Side-chain swaps in a minibinder against 7-cyano-7-deazaguanine synthase

The starting design was a 79-residue, three-helix minibinder that rested its second and third helices, and the loop between them, against 7-cyano-7-deazaguanine synthase. All structures and binding outcomes described here were predicted by computation, not measured.

Target sequence: MTDSTAIALLSGGLDSATAAALAIKSGFRVIGLSFDYGQRHRRELDAAVEIAKALNLAEHHTINVDLAMWGGSSLTDHAQTLPTSGVETSIIPNTYVPGRNTVFIAIGLSLAEARGADRLVLGVNAVDYSGYPDCRPDYLEAFQDLADLSSRAGREGHGPKLWAPLVEWSKQQIAEEALHLGIPIERTWSCYSGGDVPCGVCDSCRIRDEALLAAGRPDLCSPGRP

Starting binder sequence: MYERMRELIREYRERARRARSEEELDALYSDLMRALVSEPGFADFGDKTEEGKRKRRRVYALIREARAEAERLKRELRQ

In silico complex, binder last:
């Protein structure tokens, strides 16, 4: 019997839901942590609540972190245009929110320490976020070093581990596993536009729809896709 | 612990090459991922030695190779 606890960063999207479900299947008691950081696409917060309920998470917390104060991202700055072209792997897109994942991971580690958790679960997939520096394996390696220095448990070799089970997965593979795990795909949210339905044209919608088409589920794609 | 992960990936690839449908390939891959998730040290970054880093990265490379092969096999089955 395991009483191990994991903290899962839960965005309301497919990736984080799948990573959290994998932690549950590994026998962890999972606590969800979501962030209201001033994003224009507020439906993701509602989706995170629905996913937490569907996965029967032990706890689910939402914390406010006003990253919109600085501007400079199309995800927090309503005056910027959301990208509608494909993802380029060598350019940081304007949807990058400065320092977002670094802040999220740091807060997640704080909760992990408070709950005695063994893992901080991340839904990161570096292939999908090409150009985002704060979700790559070398970044995660460095952050683990920092985490281990930041607490007595870490310095003694038994602090929480960053766990990124999807880091080498394609979006199709994530979608297929989510279907297998019984995640209610229709309740996930990844559209950046901030409307009531997925727009079908932003980079997030395009990536999600392509994955769902490849998984044989056009019925779950965004209704606004071309 | 990395040795067991590599063995799981090898066994998956052998079975995948004999698969007769896309559904079988998908099931085999799901079985591989569930087995890997259960392995100590999978997808965490706790081993900071140079050898541990190399072995972890090798496991990731093997997963990428297995994924690419599975996609090729699916395309062949669609003919």
């Amino acid at each position: 019997m395991t009483d191990s606890t994991a903290i899962a960063l839960l965005s309301g999207g497919l990736d984080s839901a799948t990573a959290a479900a994998l932690a549950i299947k590994s026998g962890f008691r999972v606590i969800g942590l979501s962030f209201d950081y001033g994003q224009r696409h507020r439906r993701e917060l509602d989706a995170a609540v629905e996913i937490a309920k569907a996965l029967n998470l032990a706890e689910h917390h939402t914390i406010n972190v006003d990253l919109a104060m600085w501007g400079g991202s199309s995800l927090t700055d309503h005056a910027q245009t959301l990208p509608t072209s494909g993802v380029e792997t060598s350019i940081i897109p304007n949807t990058y929110v400065p320092g977002r994942n670094t802040v999220f991971i740091a807060i997640g580690l704080s909760l992990a320490e408070a709950r005695g958790a063994d893992r901080l679960v991340l839904g990161v997939n570096a292939v999908d976020y090409s150009g985002y520096p704060d979700c790559r394996p070398d970044y995660l390696e460095a952050f683990q070093d920092l985490a281990d220095l930041s607490s007595r448990a870490g310095r003694e070799g038994h602090g929480p581990k960053l766990w990124a089970p999807l880091v080498e997965w394609s979006k199709q593979q994530i979608a297929e596993e989510a279907l297998h795990l019984g995640i209610p795909i229709e309740r996930t949210w990844s559209c950046y536009s901030g409307g009531d339905v997925p727009c079908g044209v932003c980079d997030s919608c395009r990536i999600r729809d392509e994955a769902l088409l490849a998984a044989g589920r056009p019925d779950l794609c965004s209704p606004g896709r071309p | 612990m990395y040795e067991r992960m590599r063995e799981l990936i090898r066994e998956y690839r052998e079975r995948a090459r004999r698969a007769r449908s896309e559904e079988e390939l998908d099931a085999l891959y799901s079985d591989l991922m569930r087995a890997l998730v259960s392995e100590p040290g999978f997808a965490d970054f706790g081993d900071k030695t140079e050898e541990g880093k190399r072995k972890r990265r090798r496991v990731y490379a093997l997963i990428r190779e297995a994924r690419a092969e599975a996609e090729r096999l699916k395309r062949e089955l669609r003919q």

The binder's loop ran alongside target residues K161 to P165, with F42 hydrogen-bonded to target W163 and A43 paired backbone to backbone with target A164. Further along, F45 and K48 met the target helix that carries L140, E141, Q144 and D148. From helix 2, M33 lay against target W169, and V37 against target L22 and W163. Helix 3 set Y60 on target V167 and E168, while its arginines formed salt bridges with target E141 and E168. Each design below was made from the current lead, the best-ranked sequence up to that point.

The first design carried F45M, replacing a loop phenylalanine that lay against target L140, E141 and Q144. The swap was predicted to be tolerated, and the starting design remained the current lead. Methionine gave up E141 but reached target L162, with which it also formed a backbone hydrogen bond. A long, flexible hydrophobic chain could apparently stand in for the ring.

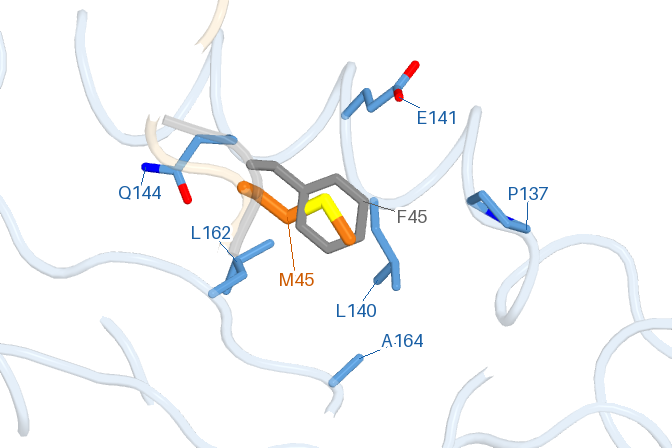
F45M is shown with the old side chain in gray, the new one in orange, and target residues including L140, E141, Q144 and L162 in blue. These views use one predicted model apiece and draw its polar contacts as dashes; the text goes by what most predictions agree on, which may be fewer bonds.

F45W put a larger ring in place of the same phenylalanine, beside target L140, E141 and Q144. This design ranked about level with the current lead and was not kept. Tryptophan held those contacts and added target P137 and A164, but among other shifts, binder F42 lost its hydrogen bond to target W163. The gains and the loss may have offset each other.

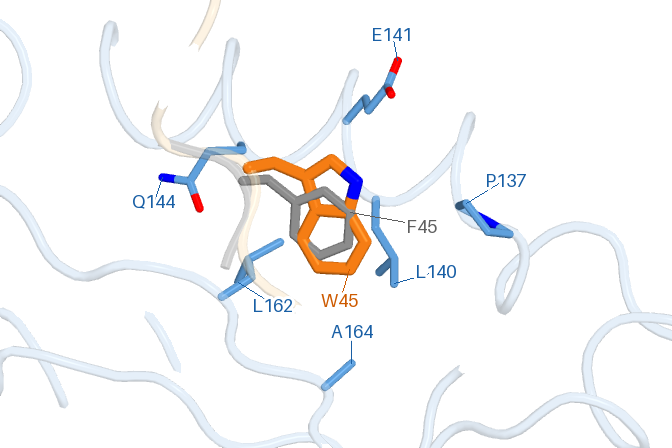
F45W is shown with target P137, L140, E141, Q144, L162 and A164.

Y60F removed the hydroxyl from the helix 3 tyrosine that rested on target V167 and E168. The swap was expected to enhance affinity greatly, and this design became the current lead. Phenylalanine kept both neighbors and added target P137. Elsewhere, binder D26 gained a hydrogen bond to target Q172, D44 a salt bridge to target R119, and F45 a backbone hydrogen bond to target L162, while K48 stopped leaning on target D145. A hydroxyl is costly to bury without a partner, so removing it may have let the ring, and the binder around it, settle more closely.

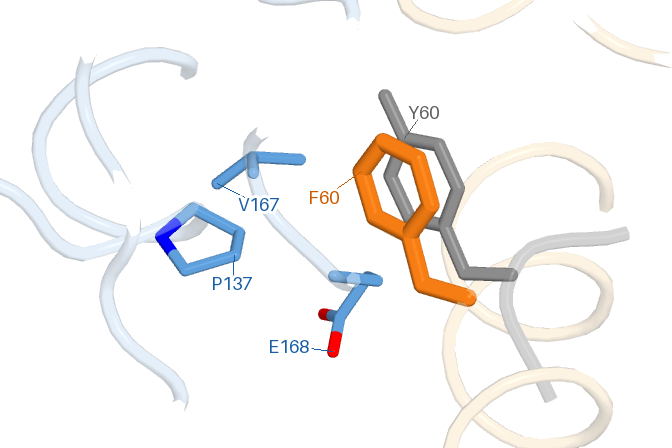
Y60F is shown beside target P137, V167 and E168.

With Y60F in place, R6F exchanged a helix 1 arginine that had no lasting contact with the target. The ranking was essentially unchanged, and the swap was set aside. Phenylalanine did not engage the target either, which suggested that the position lay too far from the interface to matter.

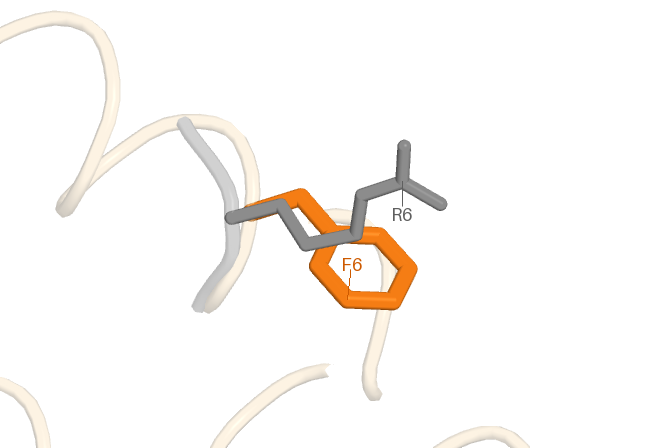
R6F is shown, with no target residue near enough to draw.

Y12M altered another helix 1 residue that stood clear of the target. It was predicted to be tolerated but did not displace the current lead. Methionine also stayed out of the interface, and a shift of binder V37 from target W163 to P165 seemed to be an even trade.

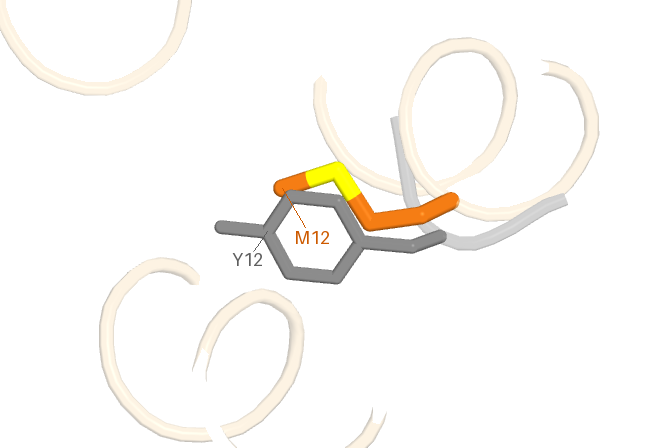
Y12M is shown, with no target residue in range.

A16G took the methyl group from a helix 1 alanine, likewise without a steady target partner. The design ranked worse and was dropped. The contacts did not explain this, since glycine made none and binder K48 even regained target D145. Glycine favors helices much less than alanine does, so the cost may have fallen on the binder's own fold.

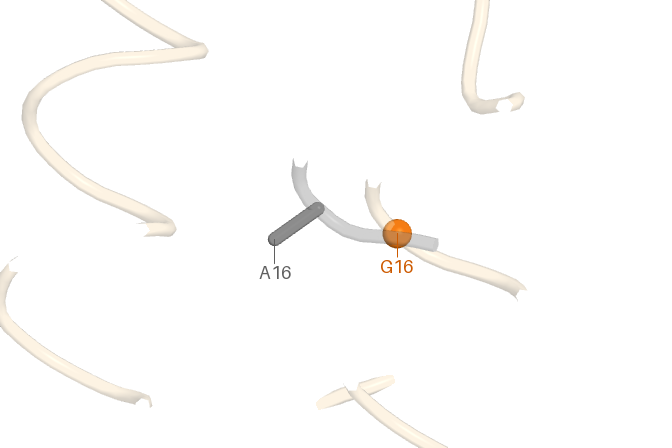
A16G is shown, with no target residue close enough to appear.

R56N replaced a helix 3 arginine that lay against target E141 and formed a salt bridge with it. The swap was expected to reduce affinity, so arginine stayed. The shorter, neutral asparagine had no stable contact with the target. Binder D44 also parted from target K161, although V37 picked up target W169. Losing the charge pair plausibly contributed to the decline in this background.

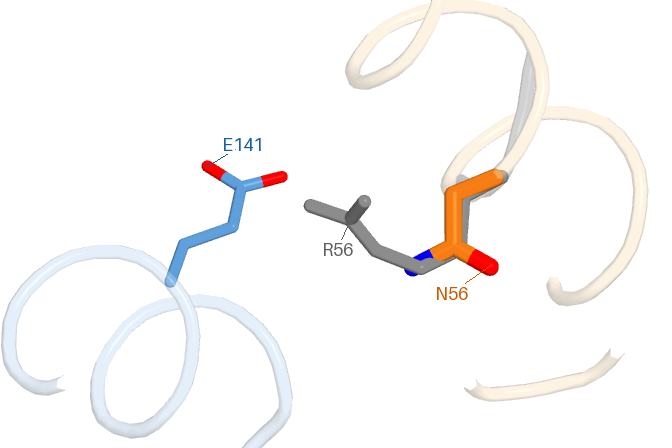
R56N is shown with target E141.

K48S shortened a loop lysine that, in the current lead, touched target D148 and hydrogen-bonded to the backbone of target G154. It was predicted to be advantageous and was carried forward with Y60F. Serine formed a hydrogen bond directly to D148, while binder V37 gained target W169 and F42 left target P165. Lysine might seem the natural partner for an aspartate, but a short hydroxyl side chain loses less freedom when it is held in place, which may have favored serine.

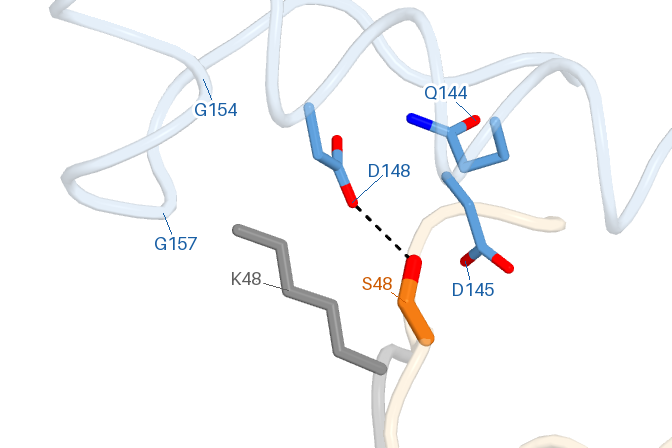
K48S is shown among target Q144, D145, D148, G154 and G157.

F60R put a positive charge where the phenylalanine ring had covered target P137, V167 and E168. The design ranked worse, and F60 was retained. Arginine made a salt bridge to target E141 but left V167, and the binder's loop lost its hydrogen bond to target W163 and its salt bridge to target R119. Together with the tyrosine result, this suggested that the patch preferred a wholly nonpolar side chain despite the acidic residues around it.

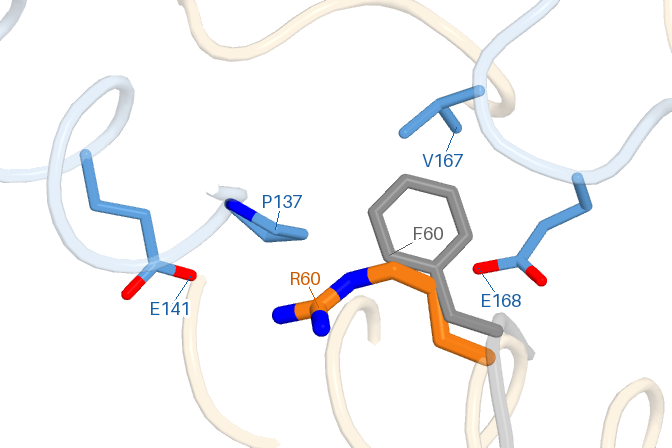
F60R is shown with target P137, E141, V167 and E168.

A43Q lengthened the loop alanine that sat against target A164 and shared a backbone hydrogen bond with it. The swap was predicted to be severely damaging and was discarded. Glutamine kept that bond and added target P165 and V167, while neighboring binder D44 lost target K161. Where two backbones run this close, added contacts may signal crowding more than a good fit.

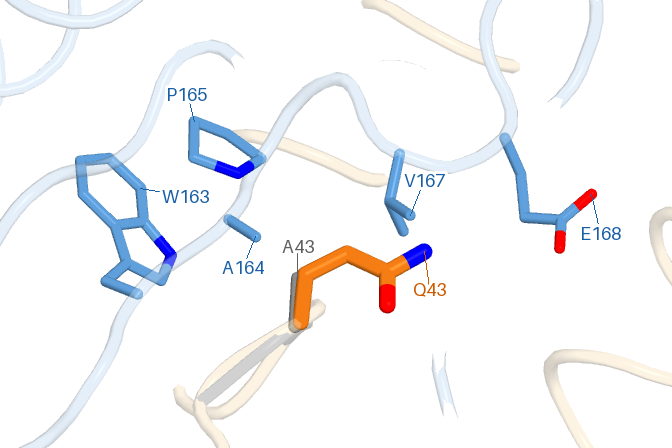
A43Q is shown beside target W163, A164, P165, V167 and E168.

A43L placed a branched hydrophobic side chain on the same residue, the backbone partner of target A164. This design ranked far worse than the current lead, which kept its alanine. Leucine touched target A164, P165 and V167, but the backbone hydrogen bond disappeared, and a new salt bridge from binder D44 to target K161 did not compensate. Because polar and nonpolar replacements both fared badly, size was the likely problem.

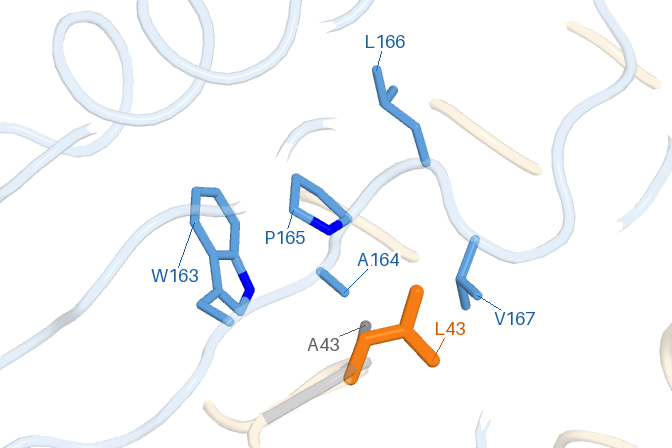
A43L is shown with target W163 through V167.

Y29M exchanged the helix 2 tyrosine that leaned on target Q173. It was expected to enhance affinity, and it joined Y60F and K48S in the current lead. Methionine only grazed Q173, which now made a hydrogen bond with binder R67, while R67 gave up a salt bridge to target E168. Removing the ring may have opened Q173 to the arginine, as methionine's own contacts offered little explanation.

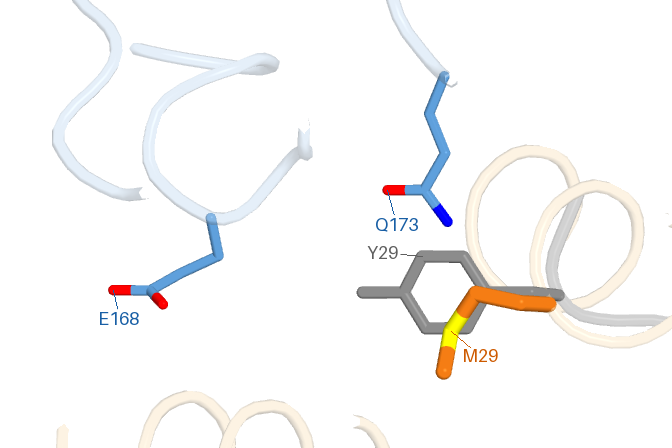
Y29M is shown near target E168 and Q173.

G46S added a side chain to a loop glycine that just brushed target Q144, K161 and L162. The swap was predicted to be damaging and was not adopted. Serine settled against K161, which by itself did not account for the result. Glycine may have allowed a backbone bend or close approach that serine could not easily match.

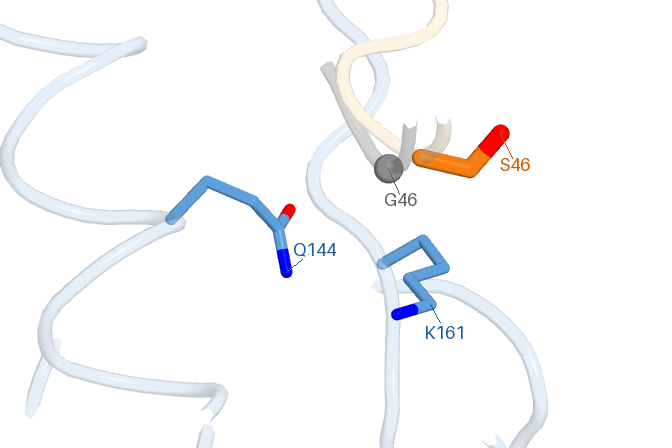
G46S is shown with target Q144 and K161.

F45L returned to the loop phenylalanine, which by now nestled among target P137, L140, E141, Q144 and L162 and shared a backbone hydrogen bond with L162. The design ranked worse, leaving the current lead unchanged. Leucine preserved everything except the contact with P137, so it was probably too short to fill the site.

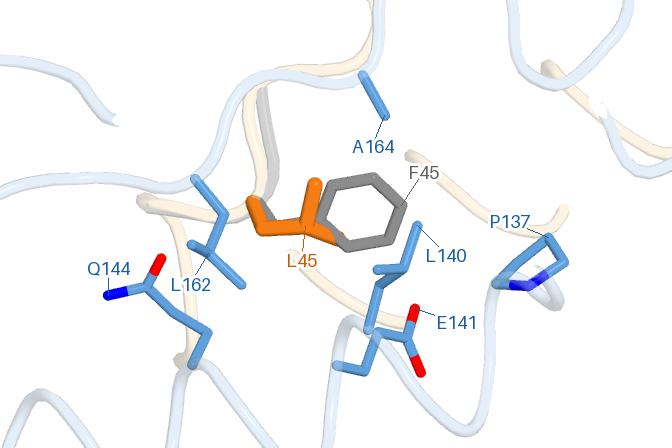
F45L is shown among target P137, L140, E141, Q144, L162 and A164.

F45V set a smaller, beta-branched residue where the ring had spanned the target from P137 to L162. It was expected to reduce affinity sharply and was rejected. Valine kept the backbone hydrogen bond but reached neither target P137 nor Q144. The steeper decline than with leucine fitted the idea that more of the site had been left empty.

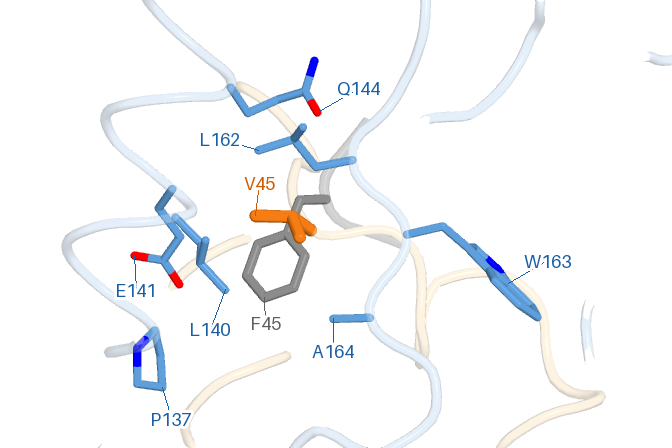
F45V is shown with target residues including P137, L140, E141, Q144 and L162.

F45H substituted a smaller, polar ring for the phenyl group lying on target L140, L162 and their neighbors. The design ranked far worse, and F45 stayed. Histidine retained the backbone hydrogen bond but no longer lay against target P137 or L162. Since methionine and tryptophan had been tolerated, albeit in the starting background, the site seemed to need hydrophobic reach more than a ring as such.

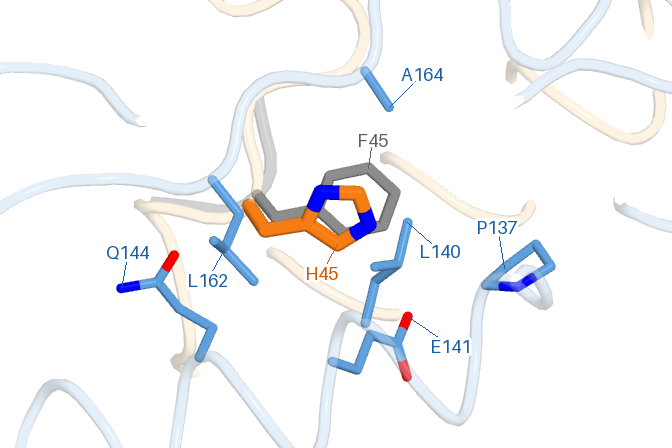
F45H is shown beside target P137, L140, E141, Q144, L162 and A164.

A43G removed the methyl group from the alanine whose backbone paired with target A164. The swap was predicted to be tolerated, with no advantage that would change the current lead. Glycine maintained the hydrogen bond, though binder F45 slipped off target Q144. Set beside glutamine and leucine, this implied that position 43 worked through its backbone and mainly needed to be small.

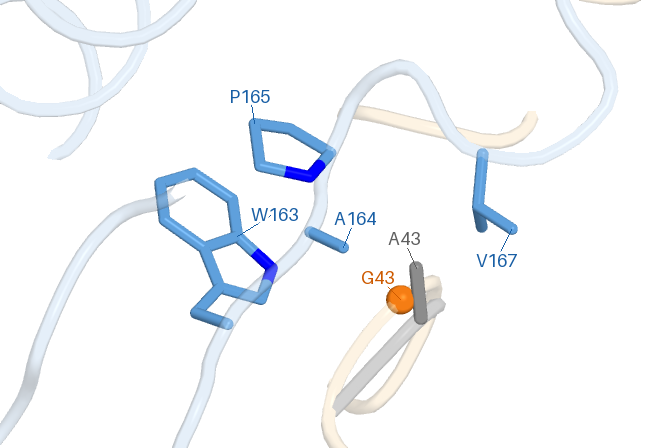
A43G is shown with target W163, A164, P165 and V167.

R56N was then made again, now alongside K48S and Y29M, with the arginine still resting on target E141 in a salt bridge. This time the design ranked about the same as the current lead, and it was not carried forward. Asparagine again had no steady partner, but no other contact was lost. The value of the salt bridge apparently depended on the rest of the interface.

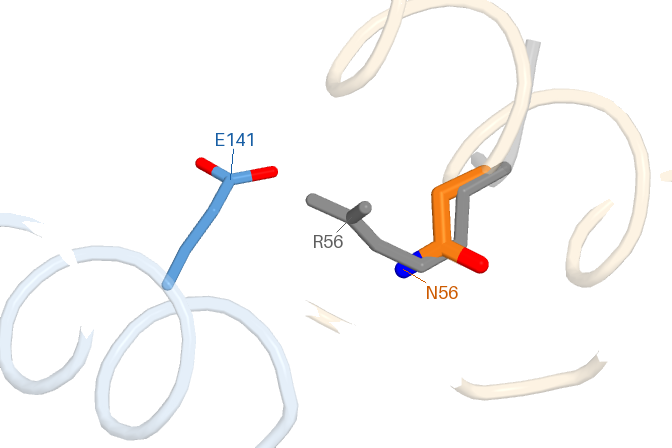
R56N is shown next to target E141.

The best design overall was Y29M/K48S/Y60F. It ranked far better than the starting design, and its interface was predicted with confidence.

Final binder sequence: MYERMRELIREYRERARRARSEEELDALMSDLMRALVSEPGFADFGDSTEEGKRKRRRVFALIREARAEAERLKRELRQ

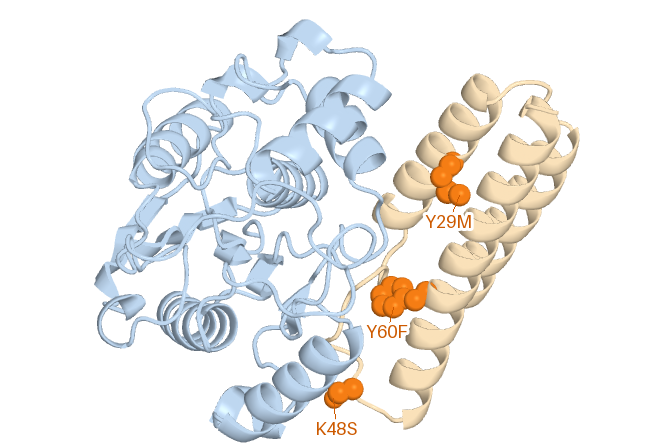
The whole final complex is shown with the target in pale blue, the binder in pale orange, and side chains that differ from the start as orange spheres.

Against this target, the predictions favored a binder whose loop paired its backbone with target L162 and A164. That loop did best with alanine or glycine at position 43, a large hydrophobic residue such as phenylalanine at 45, glycine at 46, and serine at 48 to hydrogen-bond with target D148. On the helices, they favored phenylalanine at 60, over target P137 and V167, and methionine in preference to tyrosine at 29. Binder M33 and V37 covered target W169, and the helix 3 arginines met target E141 and E168, although of these binder residues only R56 was varied, and it mattered in just one of two backgrounds. The predictions argued against bulk at 43, short or polar side chains at 45, serine at 46, a hydroxyl or positive charge at 60, and glycine at helical position 16.